A tryptophan on a helix is our landmark today. Around it lie phenylalanines, isoleucines and a proline-rich loop, forming a site on a universal stress protein from a Syntrophaceae bacterium.

Here is the target: MKSRILIAMDGSKNAIKAVEYVARTVGKTKGIQITLYHVFPEAPPLGIEKEATLKHHPPSFREGIEDFRSWLKQKRAVMEKVMDKAREILVKAGIAPKNIKVRMEEKKEGIARDILKEAEKGKYDTIIVGRRGLTATKAFFFGSISSKIVQHAKNCTVWVVE

And here is the starting minibinder, our first working design: MSDKEEAKEFLEALIEILEKMKKKGDDGFAAEFVKILFKKFAKNNKLLRKEFKKEFDKFEDMDDDEILELLKKLLKKFQ

Folding the sequences together gives this model.
Amino acid sequence: MKSRILIAMDGSKNAIKAVEYVARTVGKTKGIQITLYHVFPEAPPLGIEKEATLKHHPPSFREGIEDFRSWLKQKRAVMEKVMDKAREILVKAGIAPKNIKVRMEEKKEGIARDILKEAEKGKYDTIIVGRRGLTATKAFFFGSISSKIVQHAKNCTVWVVE
Amino acid sequence: MSDKEEAKEFLEALIEILEKMKKKGDDGFAAEFVKILFKKFAKNNKLLRKEFKKEFDKFEDMDDDEILELLKKLLKKFQ
């Protein structure tokens, strides 16, 4: 019996908490396959480069686009380190490295929508999301991504990890 | 040619970009993109920087609806 688990990885501390929970819960179970899945922003949105190169826009506009590209590169590099850490946690818990996949994909339709499509396409029986929200002194609050996944997931179990 | 006209044109462009990205269902990346562009431009436009000063503390935590509202309010100051 195989169980296929998709862990939705964002750049937050909640993503690692979700991985730690999975590690504690299924680390000794045979037949587990885990995909660590991250959706990052697309390269400059189509059409933005046209506006940035128009002579009617100030030079700072093109500089801002380059700053966004640099921000994306930095976020991707940080995310690679997060994925390496997540992989280590799962291996230490007993999951064979061959059963752990890391996938980072550029956003296509929306972060939640892309995660749901990957879960369906890859026949995952479980989607794991971290809880995200504003905290301080507030009551519990789901992030928009986890809420959409819980509301729209089909034919699979959703774990919301706090 | 003037700082006022540059600020007006820039704000109009940002509003258009943000509205287009929201239509495509961008889940928060639009806000980050627009924040980066705005900060770069405000660094080089004293009139916009002056008007932005009141909003500076909250800017990093604004979502795309809040940013759109701010851009529209700022644009009115340069009409």

Every structure and every effect on binding is computed rather than measured.

## Variant 1

Predicted binding strength for A13L/F29W/K40Q is about level with the working design, which we keep. On the binder's first helix, L13 reaches target L54 and F61. On its second, W29 adds target W71, while Q40 trades a salt bridge to target D67 for a hydrogen bond to E63. Gains and losses may cancel.

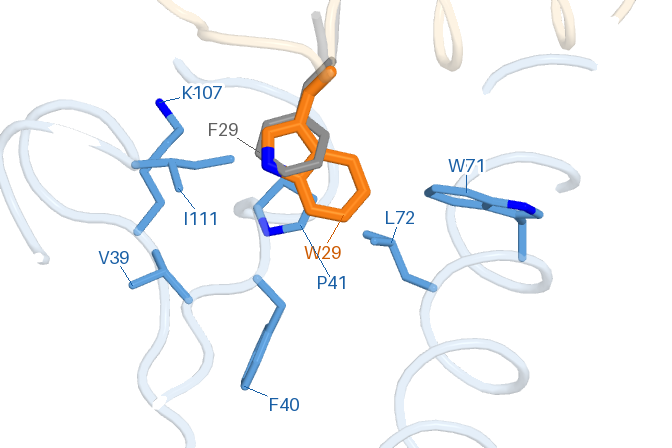
Here is F29W, old side chain gray and new one orange, with target residues including F40, P41 and W71 in blue. In every panel, a dashed line is a polar contact in that particular model; the text follows the consensus of the predictions, so the two can differ.

## Variant 2

The binder with E9L/E16H/F29E should bind less avidly than the working design. It cannot be reliably placed on the target. Binder F29 had rested against target F40, P41 and I111, so a charge in that nonpolar patch is a plausible cause.

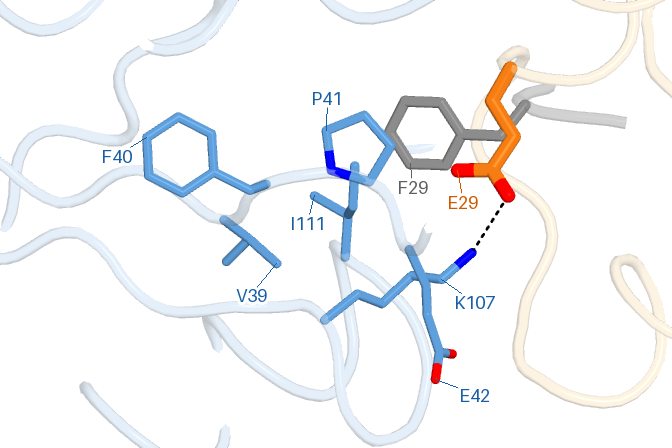
F29E appears beside target F40, P41 and I111.

## Variant 3

For D26Y/F29Y/D61E, the predicted binding verdict is strongly favorable, and this becomes our working design. The binder shifts position. In its loop, Y26 gives up a salt bridge to target K107 and lies against P41, P44 and K107; aromatic faces generally pair well with proline rings.

Binder Y29 now reaches target F68, W71 and L72 and hydrogen-bonds to K75. On the binder's third helix, E61 newly meets target G133 and L134. Broader aromatic packing may explain the gain, though we cannot credit any one substitution.

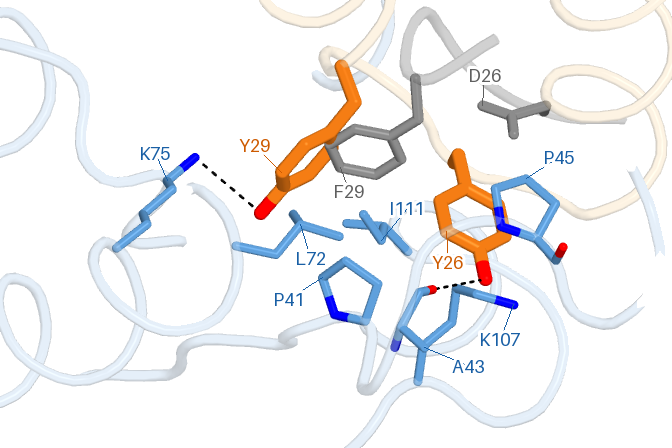
F29Y and D26Y are shown with target P41, L72, K75 and K107.

## Variant 4

E9D/M21Y/K24Y yields a binder expected to grip far less firmly than the working design. With these first-helix substitutions the pose moves: position 21 leaves target F68 for P45, Y24 only grazes the target, and D9 has no lasting partner. Binder D27 also loses its hydrogen bond to the target's I111 backbone, suggesting that the added bulk unseats the loop.

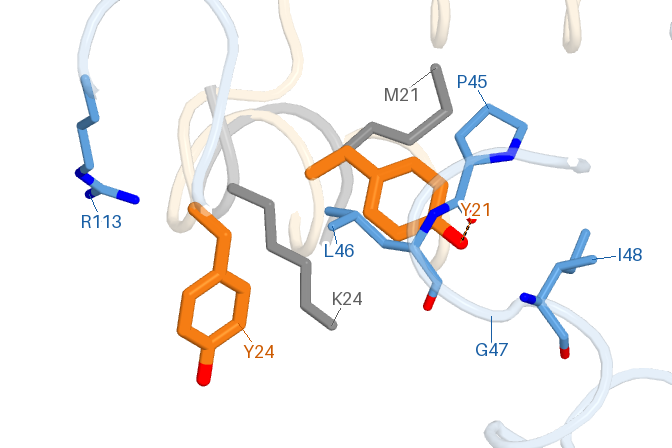
K24Y and M21Y appear near target P45 and I48, with the old binder laid onto the new pose.

## Variant 5

K20I/F41W is likely an improvement, and we carry both forward. On the first helix, I20 still touches target E51, without lysine's salt bridge. On the second, W41 meets target P58, just as phenylalanine did. These local contacts don't explain the gain, although new hydrogen bonds from binder E9 to the target backbone at K55 and H56 may contribute.

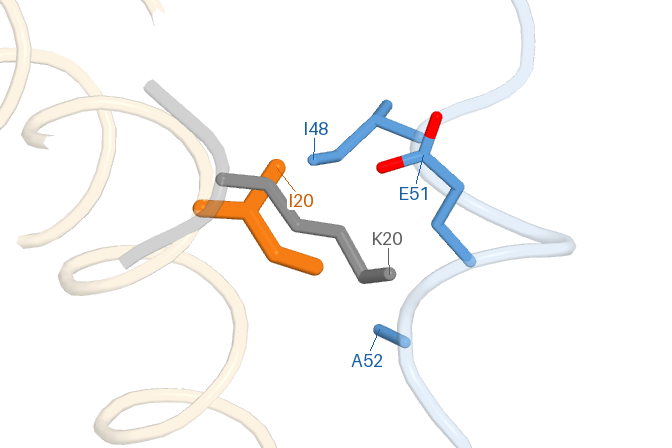
K20I is shown with target I48, E51 and A52.

## Variant 6

Computed binding strength for E16K/Y26V/D27E is far lower than for the working design. Binder Y26 had covered target P41, P44 and P45 and hydrogen-bonded to the A43 backbone; valine touches only target E42. Binder E27 loses aspartate's salt bridge to target K148, and K16 loses glutamate's hydrogen bonds to target T53. A loosened binder loop is a reasonable explanation.

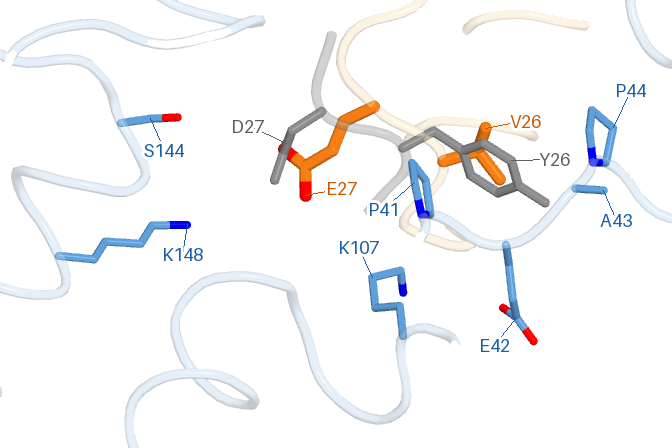
Y26V and D27E appear with target P41, E42, A43 and K148.

## Variant 7

With A13Y/K24Y/D27S, we expect less avid binding than with the working design. Yet both tyrosines add contacts, Y13 around target H57 and F61, and Y24 with target E51. Meanwhile, S27 replaces the salt bridge to target K148 with a hydrogen bond, and binder E9 releases the target backbone. Those losses may outweigh the extra packing.

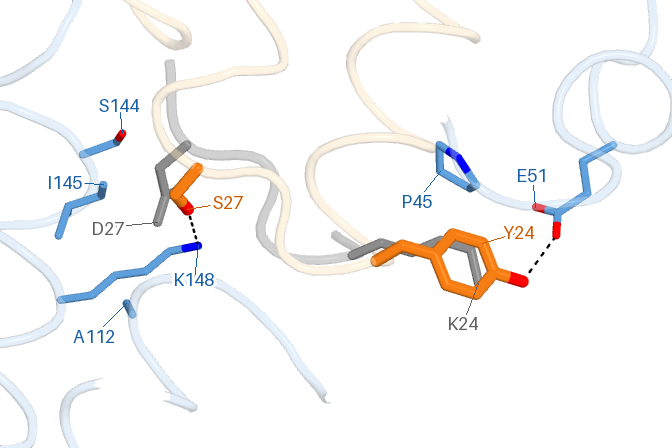
K24Y and D27S are drawn with target P45, E51, I145 and K148.

## Variant 8

Looking at F10Y/K23R/K24A, the modelled verdict is neutral, so the working design stays. Binder Y10 adds target P59, while R23 finds no steady partner. Binder A24 keeps lysine's contact with target P45 and its hydrogen bond to K107. That bond uses the binder's backbone, which may be why the long side chain seems dispensable.

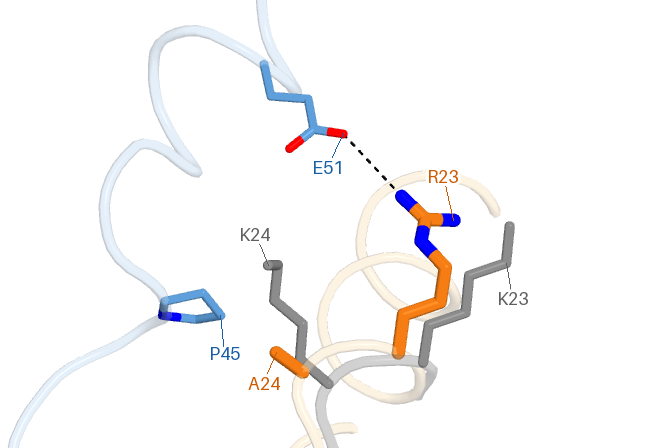
K24A and K23R appear with target P45 and E51.

## Variant 9

Y26I/W41F gives a binder predicted to hold on far less firmly than the working design. Position 41 still meets target P58, but the pose changes, and I26 touches target E42 and P44 while losing P41, P45, K107 and the bond to A43. Being hydrophobic is apparently not enough at 26, though the reversal at 41 may also cost something.

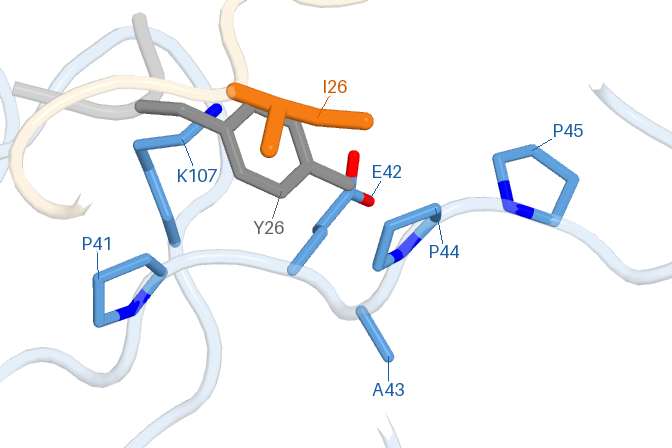
Y26I is shown beside target P41, A43, P44 and P45.

## Variant 10

E16K/I17S/E32P is likely a step forward, and it becomes the working design. The binder settles differently, with K16 forming a salt bridge to target E51 in place of glutamate's bonds to T53. The smaller S17 keeps target I48 but leaves A52 and F61. Near the start of the second helix, P32 touches target W71, as glutamate did.

Binder D27 also regains its bond to the target's I111 backbone, so the benefit may lie in the overall seating. Notice that E16K was also in variant 6: a combination's outcome need not tell us about each member.

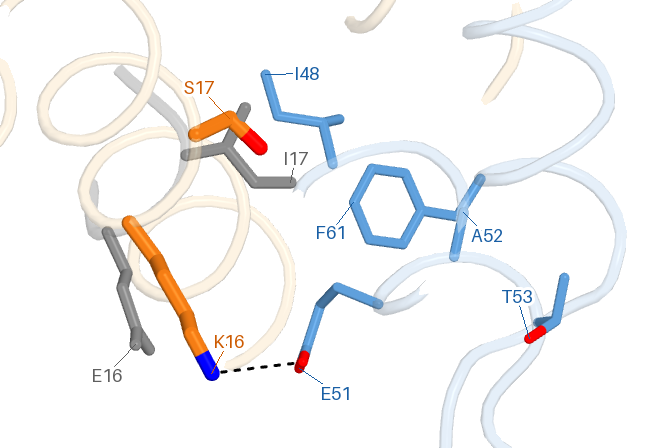
E16K and I17S appear with target I48, E51, T53 and F61.

## Variant 11

Predicted binding strength for S17I/M21I/P32Y falls far below the working design's, and no trustworthy pose emerges. Binder M21 had fitted among target P45, I48 and F68, with S17 against target I48 and P32 against target W71. Branched or bulkier replacements may spoil that fit, but we have no new contacts to check.

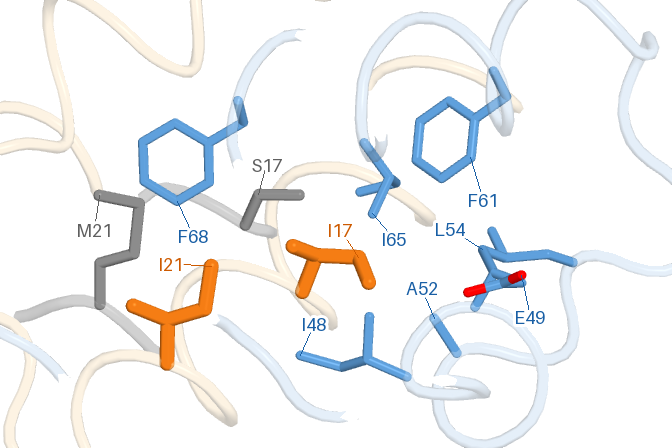
S17I and M21I are drawn with target I48, F61 and F68.

## Variant 12

The binder with G25K/F33I/K40F should bind far less avidly than the working design. Its placement is uncertain, so we reason from the old contacts. Binder G25 shared a backbone hydrogen bond with target I111, F33 lay on target I65 and F68, and K40 paired with target D67. Loop shape, aromatic packing and charge pairing could all suffer.

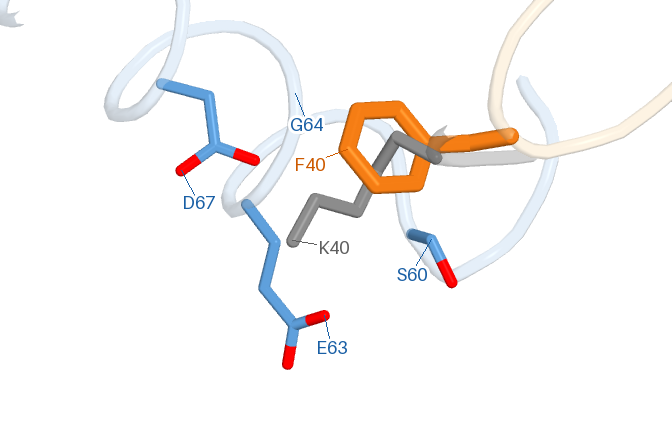
K40F appears beside target S60, E63, G64 and D67.

## Variant 13

For K24W/G25V/D27M, the computed verdict against the working design is strongly unfavorable. The binder moves, and its bonds to target K107, I111 and A112 disappear, along with the salt bridge to K148. The replacements offer only packing. Valine may resist a turn that glycine allows, and methionine cannot supply aspartate's charge.

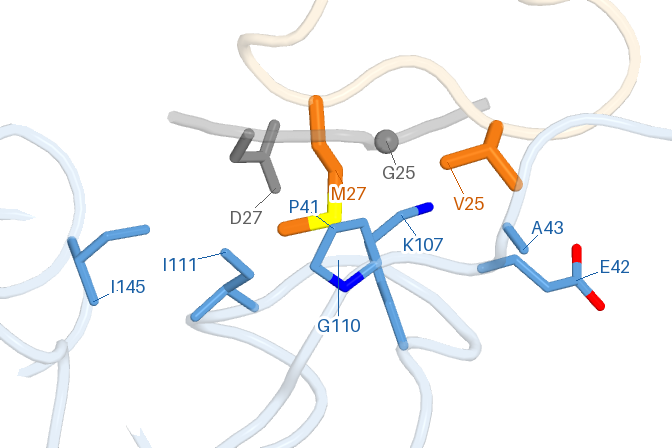
D27M and G25V are shown with target P41, E42 and I111.

## Variant 14

K16R/Y26N yields a binder whose modelled grip is far weaker than the working design's. In an altered pose, R16 touches target A52 instead of pairing with E51. Binder N26 hydrogen-bonds to the target's E42 backbone but leaves the prolines, suggesting that a polar group cannot replace the ring.

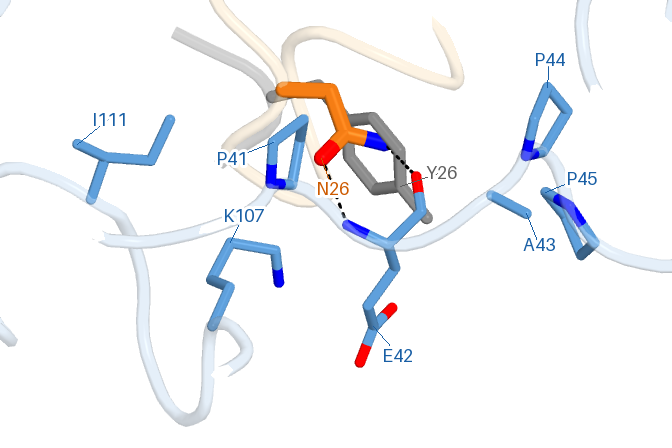
Y26N appears with target P41, E42, A43 and P44.

## Variant 15

Y26S/L37T/E66R is likely a major setback from the working design. The pose shifts, and S26 likewise exchanges the target's prolines for its E42 backbone. Binder T37 loses leucine's contact with target I65, and on the fourth helix, reversing the charge at 66 removes a salt bridge to target R132. Each could contribute.

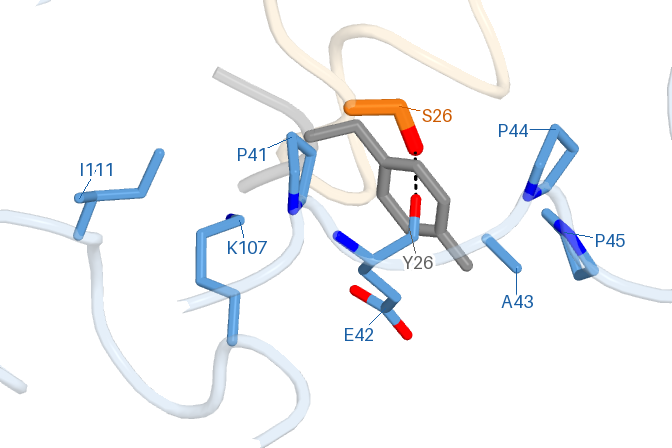
Y26S is drawn beside target P41, E42, P44 and P45.

## What the predictions favor

The best design overall is variant 10, predicted to bind far better than the start. It carries E16K/I17S/K20I/D26Y/F29Y/E32P/F41W/D61E.

Here is its sequence: MSDKEEAKEFLEALIKSLEIMKKKGYDGYAAPFVKILFKKWAKNNKLLRKEFKKEFDKFEEMDDDEILELLKKLLKKFQ

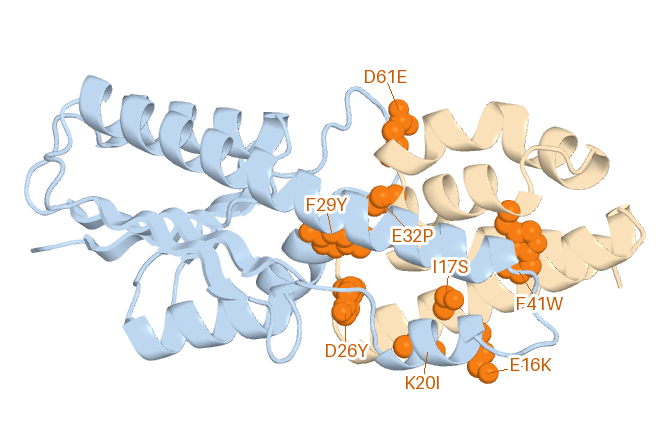
The whole final complex shows the target in pale blue and the binder in pale orange, with side chains that differ from the start as orange spheres.

In the binder's loop, the predictions favor tyrosine at 26, with its ring on the target's prolines and a hydrogen bond to A43. Every variant replacing it fares far worse, though always alongside other substitutions. Beside it, they favor glycine at 25 and aspartate at 27, engaging the target's I111 backbone and K148.

Along the binder's helices, they favor aromatics at 29 and 33 around target F68, supported by nonpolar I20, M21, I36, L37 and W41, with compact residues at 17 and 32 in this pose. Complementary charges complete the interface: binder K16, K40 and E66 face target E51, D67 and R132, respectively.

They argue against charge at 29, small or aliphatic residues at 26, replacing the loop's glycine, and adding bulk at the expense of that loop's polar bonds.